# Substitutions in a nanobody against a nuclear transport factor 2 family protein

The target is a nuclear transport factor 2 family protein from Gammaproteobacteria.

Target sequence: MQESEKLARAWIDGWNAGKPDDIPLATDFVHSSPFGTVSGREKYLDWVRPLAEKNVTSLKIIRTVSSDSESAIWFEMGTPNGVVQCCDWVKIERGKIIAINSFYDATNLRE

Starting nanobody, numbered sequentially along the chain: QVQLQESGGGLVAAGGSLRLSCAASGNIRKIAVVGWYRQAPGKERELVASIDLLGFTDYADSVKGRFTISRDNAKNTVYLAMASLKPEDTAVYYCAAATTESEFGPFSDEKYYNYWGQGTQVTVSS

Predicted structure:
């Protein structure tokens, strides 16, 4: 298993364990999603710790496609409104996750 | 440029119920979280409940089990159903929206909400 796939799985597993602090995020980590973009590991963790504590832990890995430094991970996210299909594009550098772009359909959720 | 309009406030006897509405208009695609805040006379404004774009909710301990936040996406409206009302719930209630355009952080902190309604008075008589 490539390191990029291992880190992408650790990203999902950290959420499922309710332990986002254990995910190996770089100090300058950047996370983008339909919520917006958050820059910095600590700012991201400040946002997500309450979510992880309140049951954002229902992620089911479906498939991964990986290269040396990047992994795309398809997973299902359980939400109060049902299951959402998600794909996270995970970029690594020196054993740490430096960026995630999270893709899922938010069109009906905003309009 | 998001506009928020609260409605549904008023006078109610203790033990009664009210439903507040927050209608959103303008550039609503930028909204990530909607929260209800309240401010009683002589007190700081506090988060009552919030709902995010995925449908996850949060509640202040003082209202858990009595208040329910919900959203109707077709009407671009967020509701706060308030039951078993107490005189301590008397306050001006504000609808607020956090958007994707600015600083991100825990949404219990009001500084992360970019847009605010003008407020609606709720008065609970003993």
């Amino acid at each position: 298993m490539q390191e990029s796939e291992k880190l992408a799985r650790a990203w999902i597993d950290g959420w499922n364990a309710g332990k986002p602090d254990d995910i190996p995020l770089a100090t300058d980590f950047v996370h983008s999603s339909p919520f917006g973009t958050v820059s910095g590991r600590e700012k991201y963790l400040d946002w997500v710790r309450p979510l992880a504590e309140k049951n954002v832990t229902s992620l089911k890995i479906i498939r991964t496609v990986s290269s040396d430094s990047e992994s795309a991970i398809w997973f299902e996210m359980g939400t109060p409104n049902g299951v959402v299909q998600c794909c996270d594009w995970v970029k690594i550098e020196r054993g740490k996750i430096i960026a995630i772009n999270s893709f899922y359909d938010a069109t009906n959720l905003r309009e | 440029q998001v506009q928020l309009q609260e409605s549904g406030g008023g006078l109610v006897a203790a033990g009664g119920s009210l439903r507040l509405s927050c209608a959103a208009s303008g550039n609503i695609r930028k909204i990530a979280v909607v929260g209800w805040y309240r401010q009683a006379p002589g007190k700081e404004r506090e988060l009552v409940a919030s709902i995010d774009l995925l449908g996850f909710t949060d509640y202040a301990d003082s209202v858990k089990g009595r208040f329910t936040i919900s959203r109707d996406n077709a009407k671009n409206t967020v509701y706060l159903a308030m039951a078993s009302l107490k005189p301590e719930d008397t306050a001006v209630y504000y609808c607020a929206a956090a958007t994707t355009e600015s600083e991100f952080g825990p949404f219990s902190d009001e500084k992360y909400y970019n847009y605010w309604g003008q407020g609606t008075q709720v008065t609970v008589s003993s």

All structures and substitution effects here are inferred from computer predictions of the interface, not measured.

1. L53Y+F104W is predicted to destabilize the complex severely, so the starting design remains the baseline. Binder L53 in CDR2 rests against target F35, while binder F104 in CDR3 meets target F35, V38 and W47. The variant has no reliable modelled pose. Both replacements are larger and may crowd the surface around target F35, but their effects cannot be separated.

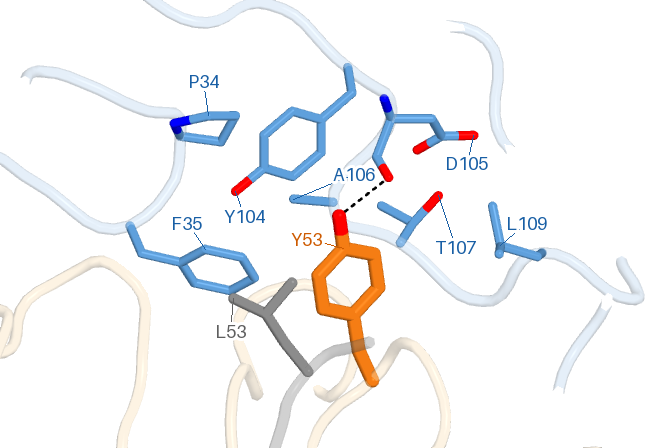
L53Y near target P34, F35 and Y104, with the old side chain in gray, the new one in orange and target residues in blue. In every panel, a dashed line is a polar contact in that particular model; the text follows the consensus of the predictions, so the two can differ.

2. L54H+F56V is also predicted to be strongly destabilizing, and is dropped. In the baseline's CDR2, L54 lies against target F35, M77, T79 and Y104 and makes a backbone hydrogen bond to target N81, while F56 covers target V56, T79 and P80. The variant cannot be placed with confidence. A more polar histidine and a smaller valine could each weaken this largely nonpolar packing.

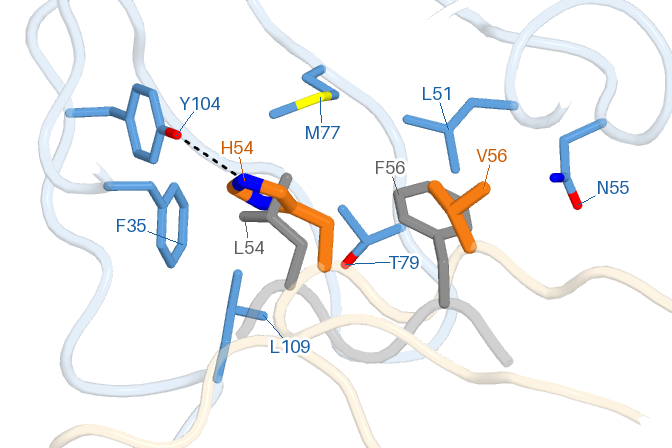
L54H+F56V with target F35, N55, M77, T79 and Y104.

3. With R29F+L53F, the prediction is a much less stable complex, and the baseline stays. Binder R29 in CDR1 has a backbone hydrogen bond to target R110 and a salt bridge with target E111, which phenylalanine cannot form. Binder L53 gives way to a rigid ring beside target F35. With no trustworthy pose, this variant alone cannot show whether lost charge or added bulk matters more.

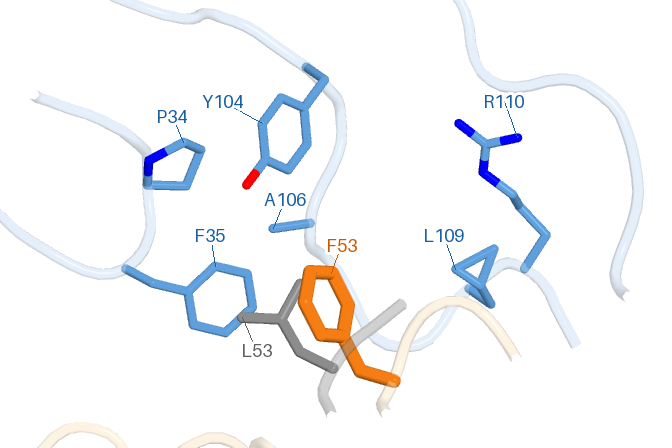
L53F with target P34, F35, Y104 and L109.

4. I28T leaves predicted stability about the same and is not kept. Binder I28 in CDR1 only grazes target R110, and the threonine has no consistent partner. Elsewhere, binder framework residue R71 gains a hydrogen bond to the backbone of target L109, with no evident net benefit. Position 28 appears peripheral to the interface.

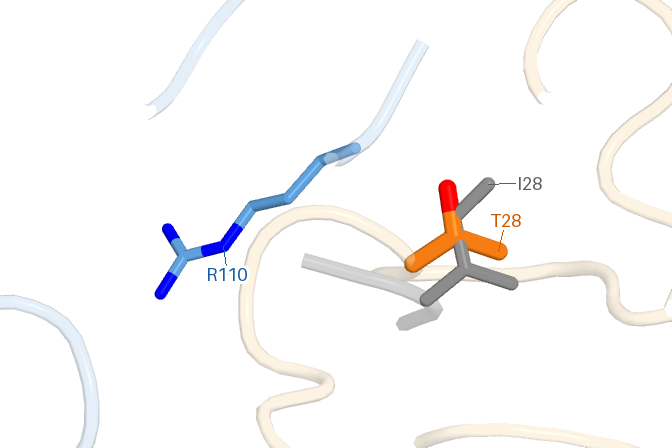
I28T beside target R110.

5. L54I+E103S brings a large predicted destabilization, and neither substitution is retained. Binder I54 still reaches target F35, M77 and Y104, but loses target T79 and the backbone hydrogen bond to target N81. In CDR3, the short S103 gives up the contact that E103 makes with target K43. Isoleucine branches closer to the backbone than leucine and may fit less well, though removing an acid next to a lysine could also be costly.

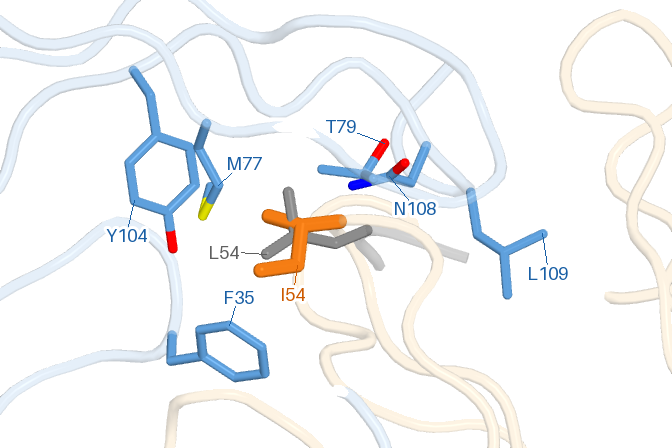
L54I among target F35, M77, T79 and Y104.

6. L54Y on its own is predicted to destabilize the complex greatly, leaving the baseline unchanged. The binder's leucine fits among target F35, M77, T79 and Y104, whereas the tyrosine variant finds no dependable pose. A likely reading is that this hydrophobic site accommodates leucine but not a long ring tipped with a hydroxyl.

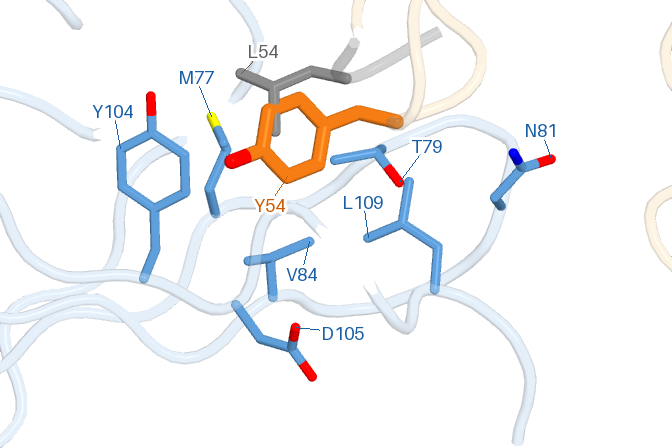
L54Y with target M77, T79, N81 and Y104.

7. F56T is predicted to destabilize the complex and is set aside. The binder's phenylalanine lies against target V56, T79 and P80, while threonine only brushes target L51, K54 and P80. Aromatic rings often pack well on proline, so losing that surface plausibly explains the result. Binder D58 gains packing against target K54, and binder R71 a hydrogen bond to the target L109 backbone, but these do not compensate.

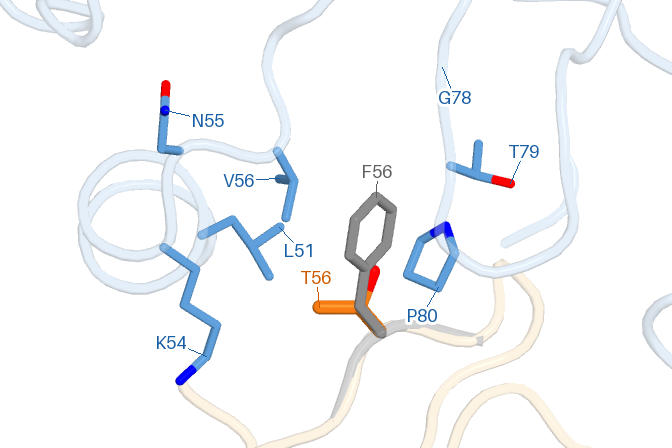
F56T with target L51, K54, V56, T79 and P80.

8. For L53N, predicted stability falls sharply, so leucine stays. Asparagine is similar in size but puts a polar amide where binder L53 touches target F35, and no convincing pose emerges. This suggests that the position needs a nonpolar surface, and that matching the size is not enough.

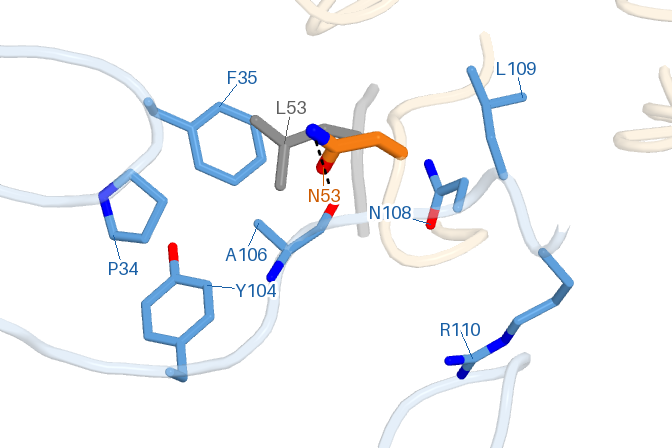
L53N near target P34, F35 and Y104.

9. R29F+K111S is predicted to stabilize the complex and becomes the baseline. Binder F29 keeps the backbone hydrogen bond to target R110, but the salt bridge with target E111 is gone. Binder position 111 in CDR3 has no lasting target contact as either lysine or serine. Nearby, binder F104 gains target T37 and binder F107 gains target L51, while binder P106 loses target D46. CDR3 may be settling differently, although neither substitution can take the credit alone. Since R29F is tolerated here, L53F looks the likelier problem in variant 3.

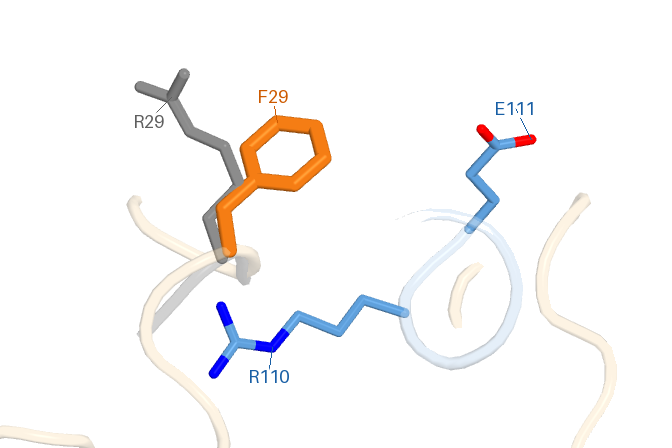
R29F beside target R110 and E111.

10. F104P gives a predicted stabilization and is carried forward. Binder P104 touches the same target residues as the phenylalanine it replaces: F35, G36, T37, V38 and W47. The differences lie around it. Binder E103 gains packing against target V38 and a hydrogen bond to the backbone of target S39, binder P106 recovers target D46, and binder F107 loses target W47. Proline restricts the backbone, so it may hold CDR3 in a shape that suits the target strand spanning T37 to S39.

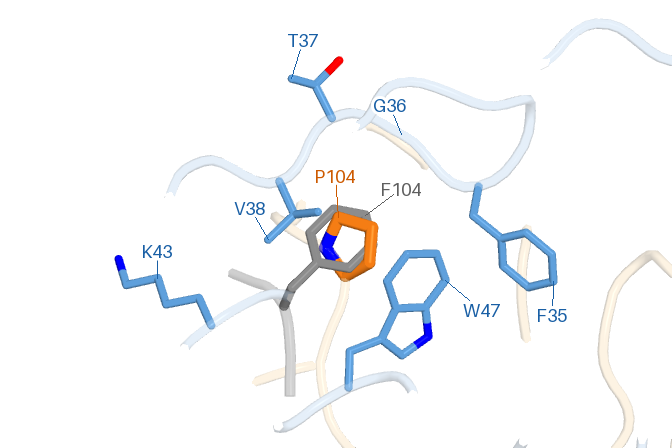
F104P with target F35, G36, T37, V38 and W47.

11. F56E is predicted to destabilize the complex heavily and is discarded. In the current baseline, binder F56 sits against target N55, T79 and P80. The glutamate variant has no reliable placement, but partly burying a charge on this uncharged patch would probably be expensive. Together with F56T, this points to a preference for a broad nonpolar side chain.

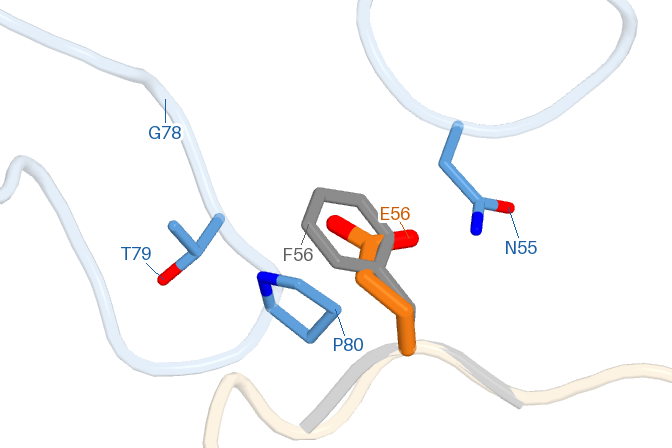
F56E, with the variant laid onto the earlier design's pose, near target N55, T79 and P80.

12. F29Y makes essentially no difference to predicted stability, and the baseline keeps phenylalanine. Binder F29 has its backbone hydrogen bond to target R110, while Y29 makes only glancing contact with that residue. The neutral result suggests that neither this bond nor the added hydroxyl is decisive.

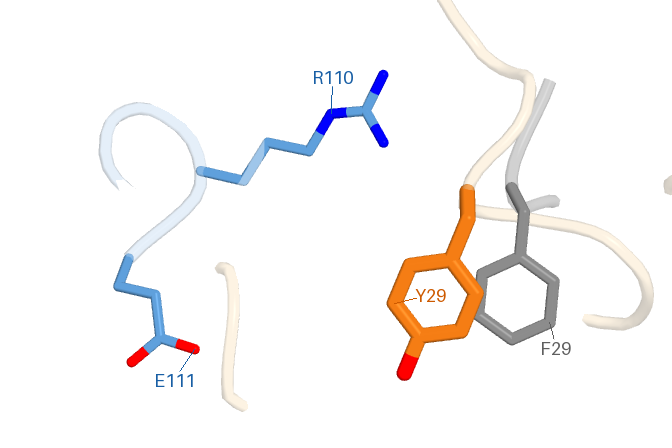
F29Y beside target R110 and E111.

13. A large predicted destabilization follows P104M, so proline is retained. Binder M104 still meets target F35, V38 and W47 but loses target G36 and T37. Methionine is hydrophobic too, so that property alone seems insufficient. Its flexible chain probably provides neither proline's close fit along the target nor its restraint on the loop.

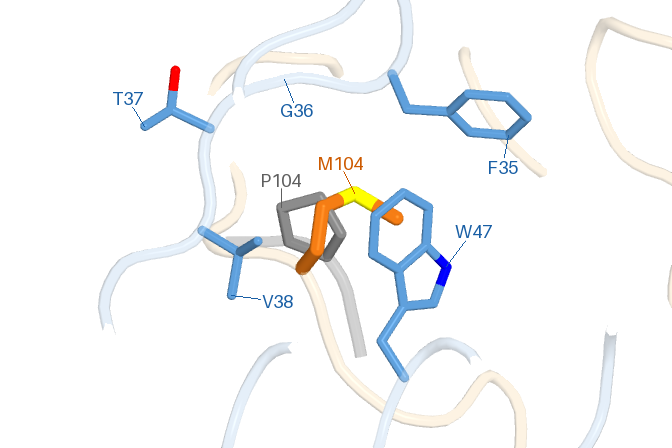
P104M with target F35, G36, T37, V38 and W47.

14. F107Y is predicted to stabilize the complex, and it joins the baseline. This binder CDR3 residue rests against L51 in a target helix both before and after the substitution. No new hydrogen bond appears for the hydroxyl, so the contacts do not explain the gain.

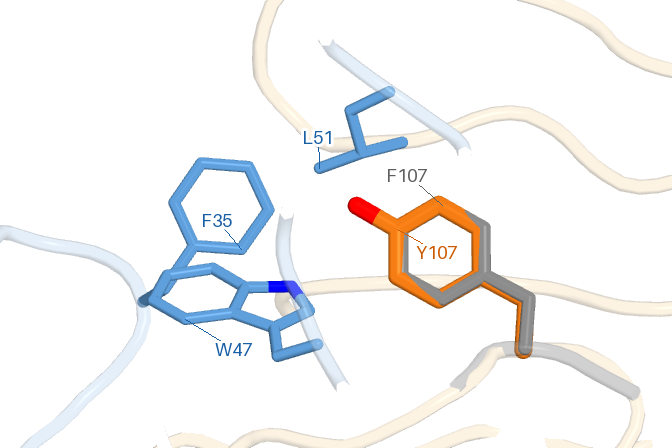
F107Y near target F35, W47 and L51.

15. V33Y lowers the predicted stability of the complex and is not adopted. Binder V33 in CDR1 touches target F35 in this baseline, and tyrosine does too. The contacts therefore offer no clear cause, though a large ring may be hard to fit among the other binder residues surrounding target F35.

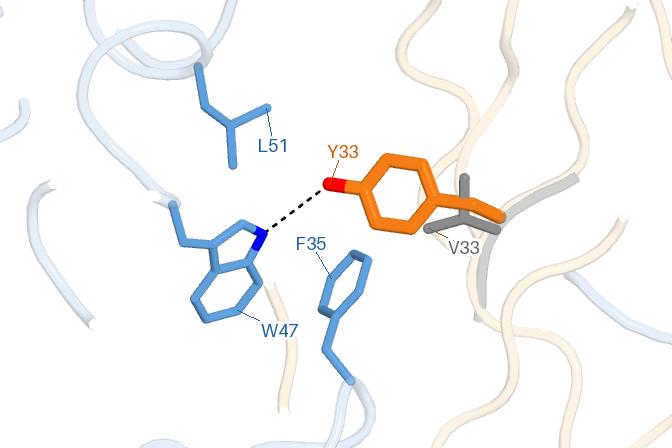
V33Y near target F35, W47 and L51.

16. L54I+Y107M is predicted to destabilize the complex strongly, and the baseline stands. Binder I54 keeps target F35, M77 and T79 but loses target Y104, and binder M107 only skims target L51. Binder V33 also loses target F35, while binder P106 gains target W47. As in variant 5, isoleucine reproduces only part of leucine's packing, but the accompanying substitution prevents assigning the loss to it alone.

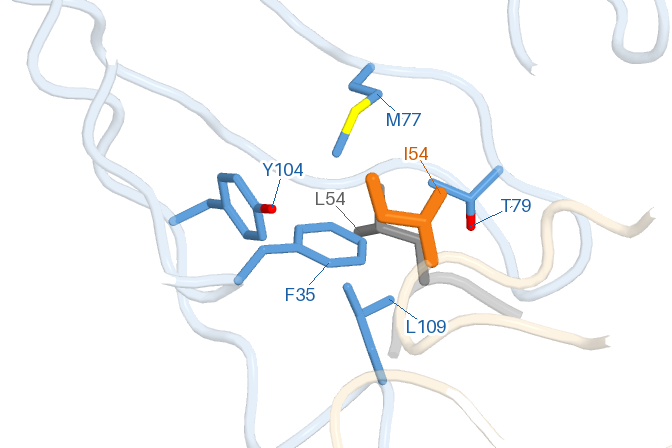
L54I among target F35, M77, T79 and Y104.

The best design overall is variant 14, which carries R29F+F104P+F107Y+K111S. It is predicted to form a far more stable complex than the starting nanobody, and its interface is modelled with confidence.

Final sequence: QVQLQESGGGLVAAGGSLRLSCAASGNIFKIAVVGWYRQAPGKERELVASIDLLGFTDYADSVKGRFTISRDNAKNTVYLAMASLKPEDTAVYYCAAATTESEPGPYSDESYYNYWGQGTQVTVSS

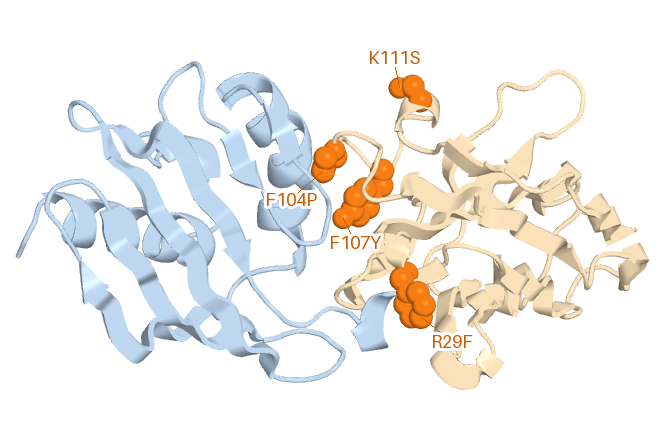
The whole final complex, with the target in pale blue, the binder in pale orange and the side chains that differ from the start as orange spheres.

For this target, the predictions favor a close fit around its loop residue F35, which is surrounded by binder A32, V33, D52, L53, L54, T100 and P104. On the binder, they favor valine over tyrosine at 33 and leucine at both 53 and 54, with L54 also reaching target M77, T79 and Y104. At binder position 56, phenylalanine is preferred against target T79 and P80.

In CDR3, the predictions favor a compact, rigid proline at 104 against target F35 through V38 and W47, and a tyrosine at 107 against target L51. Polar contacts complete the modelled interface, although their individual value is untested. Binder E103 pairs with target K43 and the backbone of target S39, and binder D58 pairs with target K54. Binder F29 and S111 are favored as a pair, with tyrosine doing about as well at 29.

The predictions argue against extra aromatic bulk at binder positions 33, 53 and 54, polar or charged replacements at 53 and 56, and methionine at 104. Even isoleucine at 54 deserves caution, though it appears only alongside other substitutions.